Side-chain replacements in a nanobody against ComFB

The target is the late competence development protein ComFB from Gammaproteobacteria.

Target sequence: MKLNDDIHNYYEHLVVDHIQALGLHQRFDDEFLADLCCLVLNQLPPRYIRYEVDMAFFLSADKRMEMDMQVQDAVDKGVKFLEKRRADERDAKD

Starting nanobody, numbered sequentially along the chain: QVQLQESGGGLVQPGGSLRLSCAASGFTFSDYSMNWVRQAPEKGLEWVSAILSVGNLTRYKDSVKGRFTVSRDNAKNTLYLQMNSLKPEDAAQYYCAKPNFIPDGPELYRGQGTQVTVSS

Predicted starting complex, target first:
């Protein structure tokens, strides 16, 4: 048996949704966004699923709001970290 | 210890305005995204708005877009919500909130809340 593309972390969808809602995909290049997604997903607990409806059935509205706030804060911190890293790299070259 | 204290609620007529404040202490306020949530009687918590630490980016629930404005003053450790064109459905206890990533601790820090009442 092998793992396939039907298995994914539920947080992946939340991360993408927050990036889009905040307009970050318009402010930052693809390399930045890839680093951001990795940084954010590695801070969040694992929530692997096959079907979105399974999470929706078992996830309370309060828990969903909590997860959204956790993702939002992780994205916020990740952007600050990566922006500082890129600024430091530019200053070191100068 | 994290402390959040909301104020500025009151009684207002439909179409009126209120400005809520949230005084924060016990953490580095400027490092965190902050949220407004609300709870109407006999209902669950509802997310209203957020402001991030990076770029002061803001988000709003669709039903309040264009009427509410979230802002922050990091020098005063204070979060604000300007509420314009208030409707009866906006009446609720309003809380400022931040997430907690500590596995065994509270999942959401919030204050005692401030009551917003809208009546004609």
């Amino acid at each position: 048996m092998k793992l396939n593309d039907d298995i994914h972390n539920y947080y992946e969808h939340l991360v993408v949704d927050h990036i889009q809602a905040l307009g970050l995909h318009q402010r930052f290049d693809d390399e930045f966004l890839a680093d951001l997604c990795c940084l954010v997903l590695n801070q969040l607990p694992p929530r692997y699923i096959r079907y979105e409806v399974d999470m929706a059935f078992f996830l309370s509205a309060d828990k969903r709001m909590e997860m959204d706030m956790q993702v939002q804060d992780a994205v916020d911190k990740g952007v600050k970290f990566l922006e500082k890293r890129r600024a430091d790299e530019r200053d070191a070259k100068d | 210890q994290v402390q959040l204290q909301e104020s500025g609620g009151g009684l207002v007529q439909p179409g009126g305005s209120l400005r809520l404040s949230c005084a924060a202490s016990g953490f580095t306020f400027s490092d965190y995204s902050m949220n407004w949530v609300r709870q109407a009687p006999e209902k669950g918590l509802e997310w209203v708005s957020a402001i991030l630490s990076v770029g002061n980016l803001t988000r709003y629930k669709d039903s309040v877009k264009g009427r509410f404005t979230v802002s922050r003053d990091n020098a005063k450790n204070t979060l604000y919500l300007q509420m314009n064109s208030l409707k009866p459905e906006d009446a609720a206890q309003y809380y400022c909130a931040k997430p907690n990533f500590i596995p065994d601790g509270p999942e959401l820090y919030r204050g005692q809340g401030t009551q917003v009442t809208v009546s004609s």

All structures and binding effects described here come from computation, not from experiment.

Round 1. The replacement p.Gly55Arg, in CDR2 of the starting nanobody, is a predicted gain. Gly55 has no lasting contact with the target, whereas arginine forms a salt bridge with target Glu83 and lies against target Arg27. The new charge pair probably outweighs repulsion between the arginines. Binder Ser33 and Leu108 also gain packing, on target Gln72 and Glu66 respectively. This variant becomes the current lead.

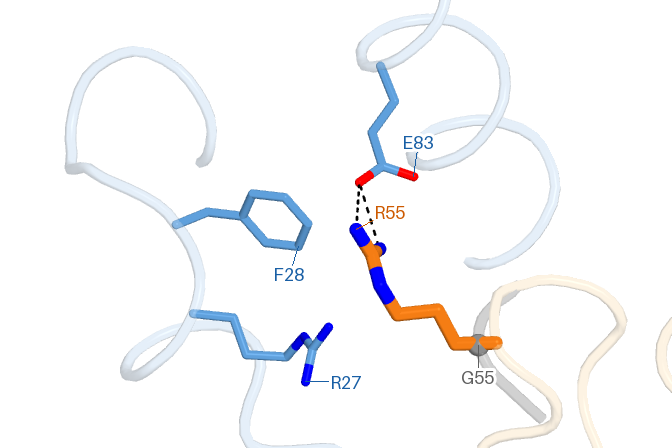
The p.Gly55Arg site, with the old residue in gray, the new side chain in orange and target Arg27, Phe28 and Glu83 in blue. Each close-up shows one of several predicted models, with close polar atoms joined by dashes; the text goes by what most predictions agree on, which may be fewer bonds.

Round 2. With p.Val54Arg in CDR2, the nanobody is far less likely to bind, by the model. Val54 rests against target Asp76, Val79 and Lys80, and its backbone hydrogen-bonds to Asp76. The arginine variant cannot be placed reliably on the target. A long, positive side chain may fit poorly beside Val79 and Lys80, and the current lead keeps its valine.

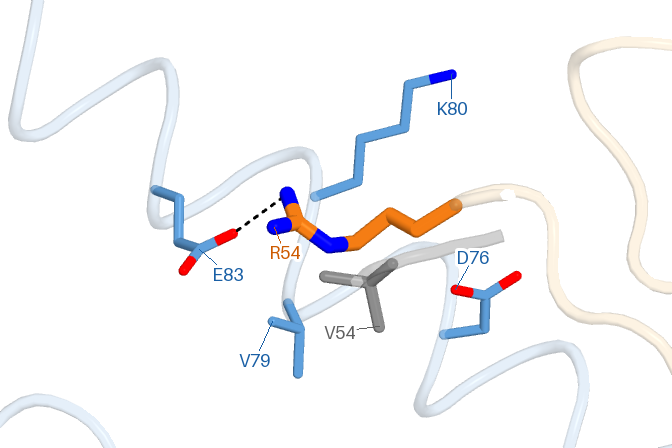
The p.Val54Arg site with target Asp76, Val79, Lys80 and Glu83.

Round 3. The CDR2 replacement p.Leu52Ile is computed to be strongly unfavorable. Both isomers touch target Leu22, Gln72 and Asp76, so their own contacts do not explain the drop. Elsewhere, binder Tyr32 and Ser33 lose packing on target Lys77 and Gln72, and binder Asn100 loses a backbone hydrogen bond to target Gln70, although binder Arg59 reaches target Ala21. Branching nearer the backbone may shift the neighboring loops. Leu52 stays.

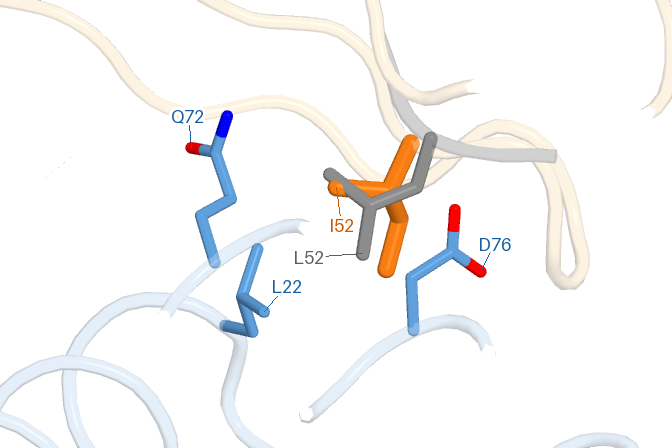
The p.Leu52Ile site with target Leu22, Gln72 and Asp76.

Round 4. Together, p.Ala50Gln in CDR2 and p.Pro106Asp in CDR3 give a large predicted loss. In the current lead, Ala50 only grazes target Gln72 and Pro106 has no persistent partner. The variant yields no dependable binding geometry. Glutamine might crowd the interface, or aspartate might alter the loop's shape and charge, but the effects cannot be separated. Neither replacement is kept.

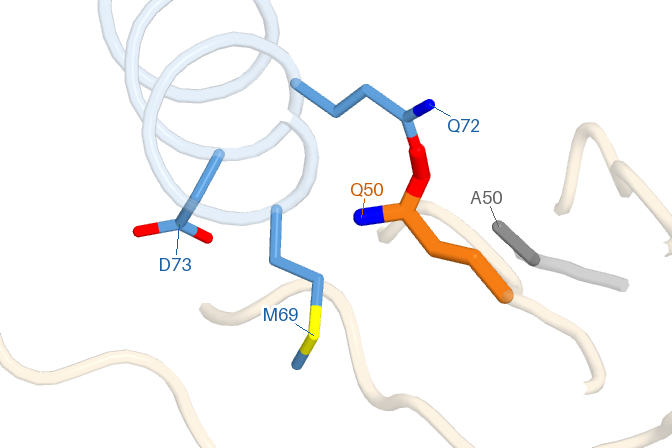
The p.Ala50Gln site with target Met69, Gln72 and Asp73.

Round 5. The pairing of p.Ala50Gly in CDR2 with p.Phe101Tyr in CDR3 is expected to help. Glycine, like alanine, scarcely meets target Gln72, while tyrosine keeps the ring's packing on target Gln70 but not on Asp73. Binder Arg59 gains a salt bridge to target Asp68 and packing on His18, and binder Ser33 settles against target Asp76. These additions may outweigh contacts lost by binder Tyr32, Pro99 and Asn100. Neither replacement can be credited alone, and both enter the current lead.

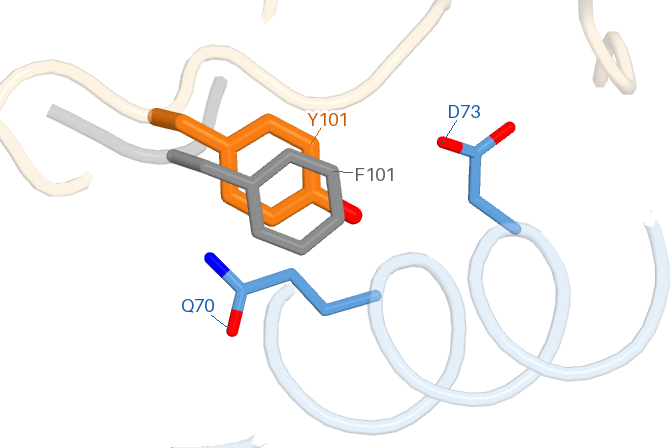
The p.Phe101Tyr site with target Gln70 and Asp73.

Round 6. In CDR2, p.Leu52His is predicted to be very harmful. Leucine lies against target Leu22, Gln72 and Asp76, but with histidine no trustworthy complex emerges. A flat, polar ring is plausibly a poor substitute for an aliphatic side chain next to target Leu22. The current lead is unchanged.

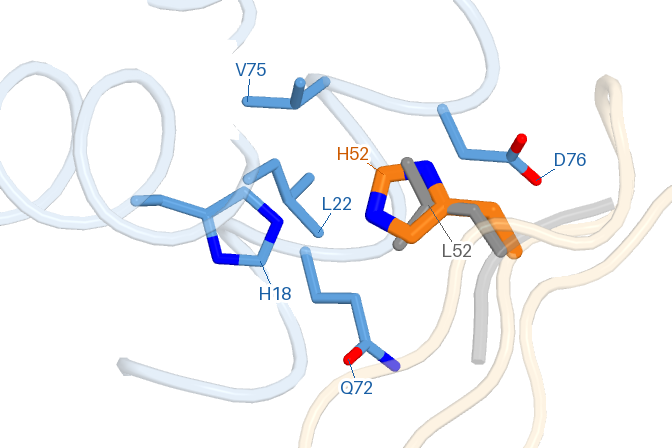
The p.Leu52His site with target His18, Leu22, Gln72, Val75 and Asp76.

Round 7. A large predicted loss follows p.Ser33Asn in CDR1. Ser33 hydrogen-bonds to target Gln72 and Asp73, sits against Gln72 and Asp76, and bonds through its backbone to Asp73 and Asp76. The variant has no reliable placement. Asparagine is also polar, but its larger amide probably cannot fit where the loop approaches the target helix so closely. Serine is retained.

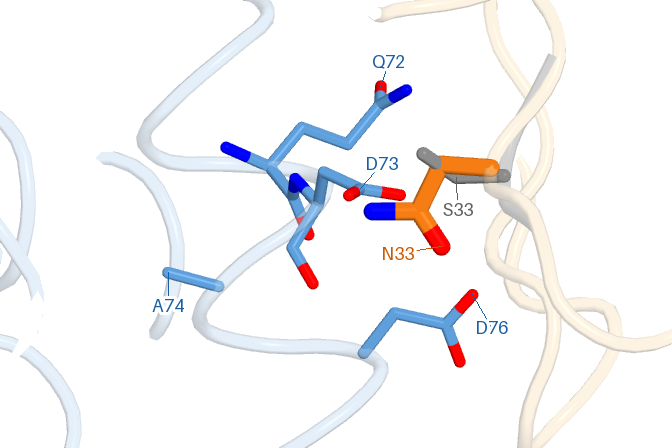
The p.Ser33Asn variant laid onto the earlier design's pose, with target Gln72, Asp73, Ala74 and Asp76.

Round 8. Combining p.Gly50Pro in CDR2 with p.Pro106Val in CDR3 is expected to hurt badly. Both positions go from marginal contact to packing, Pro50 on target Gln72 and Val106 on target Glu66 and Gln70. Binder Trp47 and Leu57 add contacts too. However, binder Ser33 loses its hydrogen bonds to target Asp73 and Asp76, which suggests that extra packing does not make up for a disturbed polar network. The pair is dropped.

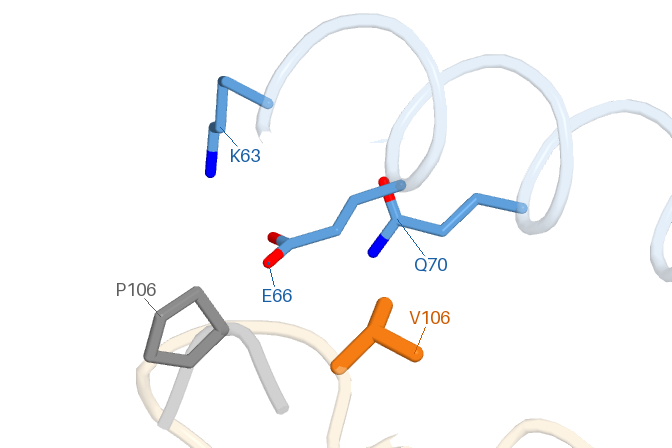
The p.Pro106Val site with target Lys63, Glu66 and Gln70.

Round 9. A variant carrying p.Leu52Tyr in CDR2 and p.Leu108Phe in CDR3 is less likely to bind, by the model. Tyr52 keeps leucine's partners, reaches target Val75 and hydrogen-bonds to target His18, while binder Arg59 loses its own bond to that histidine. Phe108 rests on target Met69 as leucine does. Tyrosine may be competing with Arg59, though a cost from phenylalanine cannot be excluded. Both leucines remain.

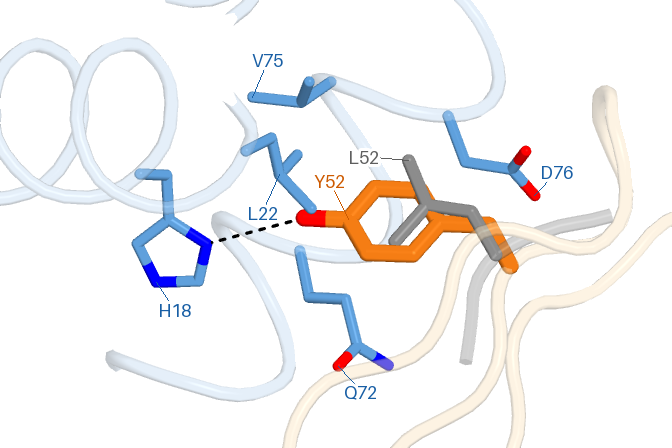
The p.Leu52Tyr site with target His18, Leu22, Gln72, Val75 and Asp76.

Round 10. The CDR1 replacement p.Asn35Leu is computed to be highly unfavorable. Asn35 touches target Met69 and hydrogen-bonds to target Gln72, and the leucine variant finds no convincing arrangement on the target. Leucine is similar in size but cannot make that bond, so the amide is probably what matters. It stays in the current lead.

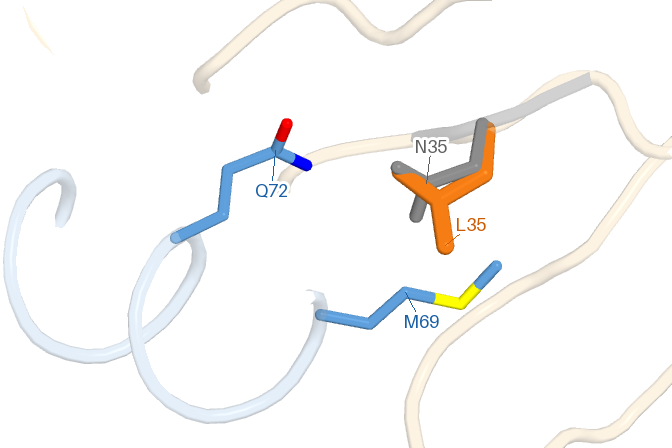
The p.Asn35Leu variant laid onto the earlier design's pose, with target Met69 and Gln72.

Round 11. Introducing p.Leu52Asn in CDR2 with p.Glu107Ser in CDR3 is predicted to be very harmful. Beforehand, Leu52 is seated against target Leu22, Gln72 and Asp76, while Glu107 only brushes target Glu66. Afterward, the complex is too uncertain to describe. Loss of nonpolar packing at position 52 is a plausible cause, but this round does not isolate it. Neither replacement is carried forward.

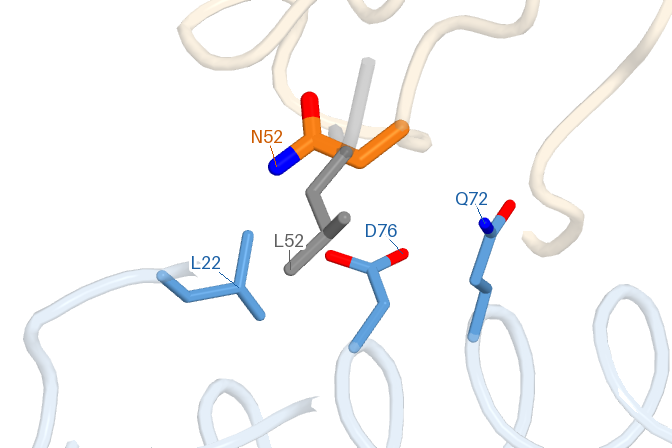
The p.Leu52Asn site with target Leu22, Gln72 and Asp76.

Round 12. With p.Tyr32Glu in CDR1, the nanobody is more likely to bind, by the model. Tyr32 makes only glancing contact with target Asp73, Asp76 and Lys77. Glutamate puts a negative charge near Asp73, and binder Ser33 loses its backbone hydrogen bond to that same residue. Both changes would ordinarily be costs, so the contacts do not explain the result. Glu32 joins the current lead.

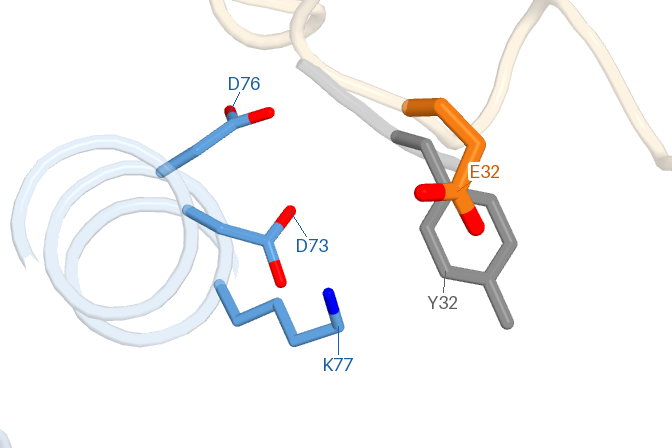
The p.Tyr32Glu site with target Asp73, Asp76 and Lys77.

Round 13. The replacements p.Ser33Glu in CDR1 and p.Ile51Glu in CDR2 bring a large predicted loss. Ser33 hydrogen-bonds to target Gln72 and, through its backbone, to Asp76, whereas Ile51 hardly reaches Gln72. No credible complex is obtained for the variant. Added bulk and negative charge near target Asp73 and Asp76 could be responsible, as could the loss of an isoleucine that may support the nanobody's fold. Both are discarded.

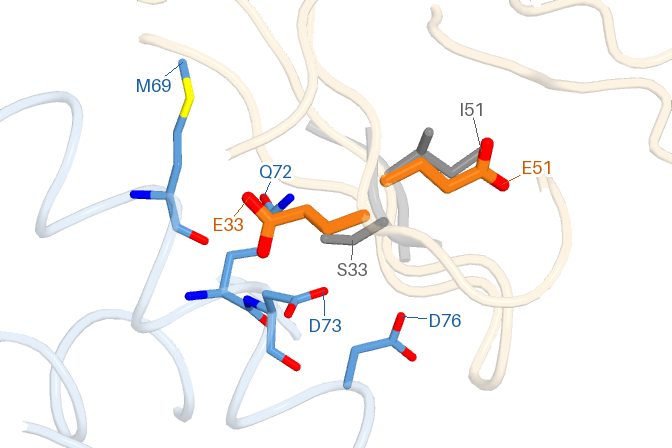
The variant with p.Ser33Glu and p.Ile51Glu laid onto the earlier design's pose, with target Met69, Gln72, Asp73 and Asp76.

Round 14. In CDR3, p.Leu108Met is predicted to be harmless, with no clear benefit. Methionine preserves leucine's contact with target Met69 and extends to Met65, and binder Ala97 also comes to rest on Met69. This nonpolar patch appears to accept either side chain without rewarding the extra contact. The current lead keeps Leu108.

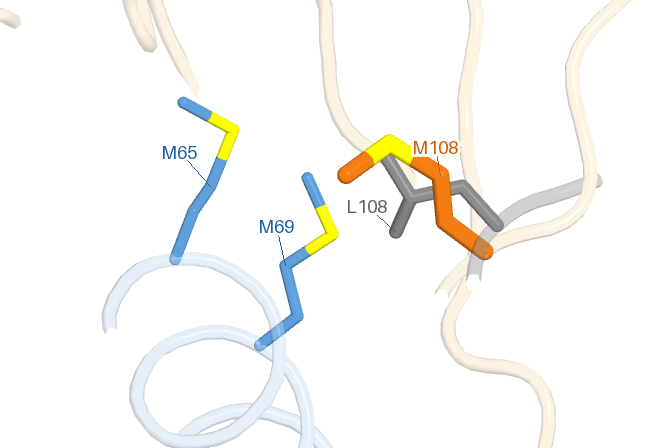
The p.Leu108Met site with target Met65 and Met69.

Round 15. The CDR2 replacement p.Arg59Tyr is expected to hurt. Tyrosine retains arginine's packing on target His18, Ala21, Leu22 and Gln72, as well as a hydrogen bond to Gln72. It lacks the salt bridge to target Asp68 and the hydrogen bond to His18, and binder Ser33 and Pro99 lose some packing. Arginine's charged tip therefore seems to contribute something that surface coverage cannot. Arg59 is kept.

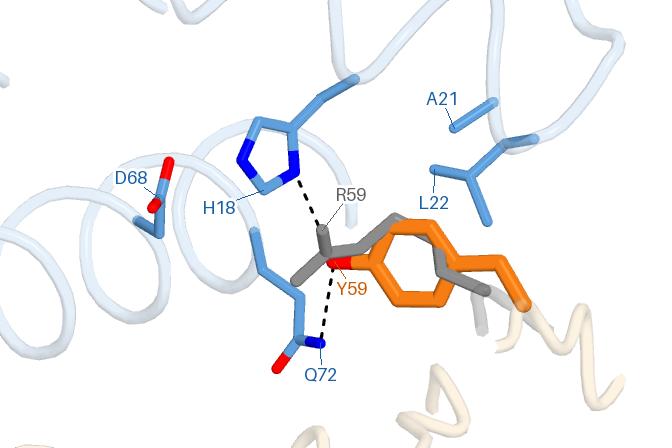
The p.Arg59Tyr site with target His18, Ala21, Leu22, Asp68 and Gln72.

Round 16. Jointly, p.Leu52Gln in CDR2 and p.Pro99Thr in CDR3 are computed to be strongly unfavorable. Gln52 still touches target Leu22 and Asp76 but trades packing on Gln72 for a hydrogen bond to its backbone. Thr99 keeps target Met69 and loses Gln70. Binder Tyr101 also leaves Gln70, and binder Arg59 loses its salt bridge to target Asp68. Gains elsewhere, including a salt bridge from binder Glu32 to target Lys77, apparently do not compensate. Either replacement could be responsible, and neither is adopted.

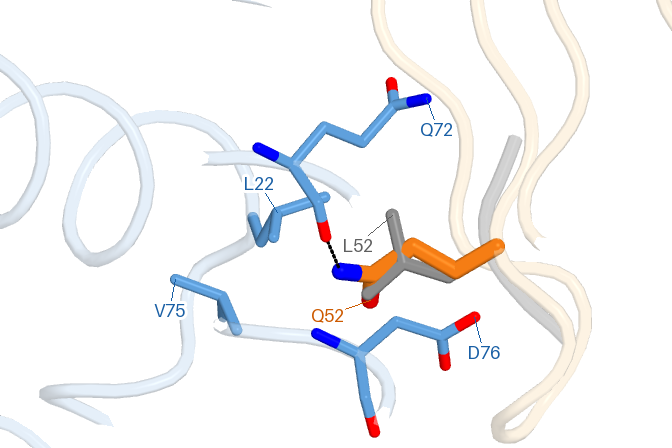
The p.Leu52Gln site with target Leu22, Gln72, Val75 and Asp76.

The best design overall is the lead from round 12, carrying p.Tyr32Glu, p.Ala50Gly, p.Gly55Arg and p.Phe101Tyr. By the model, it is far more likely to bind than the starting nanobody, and its interface is predicted with confidence.

Final sequence: QVQLQESGGGLVQPGGSLRLSCAASGFTFSDESMNWVRQAPEKGLEWVSGILSVRNLTRYKDSVKGRFTVSRDNAKNTLYLQMNSLKPEDAAQYYCAKPNYIPDGPELYRGQGTQVTVSS

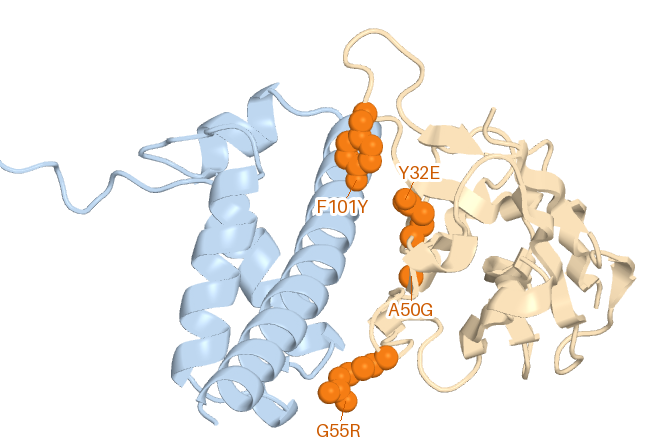
The whole final complex, with the target in pale blue, the binder in pale orange and the side chains that differ from the start as orange spheres.

The predictions favor a binder that meets the target helix around Gln72 and Asp76 with compact, closely fitting side chains. Binder positions 33 and 35 suit small hydrogen-bonding residues, serine and asparagine, while binder Ser53 bonds to target Asp76 and Lys80. Beside them, nonpolar Leu52 and Val54 supply packing. Every variant that changes Leu52 fares worse, although only isoleucine and histidine are tested alone.

Around this center, the predictions favor arginine at binder positions 55 and 59, within reach of target Glu83 and Asp68. Target Met65 and Met69 are covered by nonpolar binder residues: framework Val37, Leu45 and Trp47, along with Pro99 and either leucine or methionine at 108. Binder Tyr101, which in the final model lies on target Gln70 and hydrogen-bonds to Asp73, is supported only together with Gly50. Glutamate is preferred to tyrosine at binder position 32 for reasons that remain unclear.

The predictions argue against larger residues at binder position 33, leucine at 35, arginine at 54 and giving up the salt bridge at 59. Bulk at position 50 is also suspect, though that evidence comes only from paired replacements. Added contacts are not expected to help when they come at the expense of the central polar network.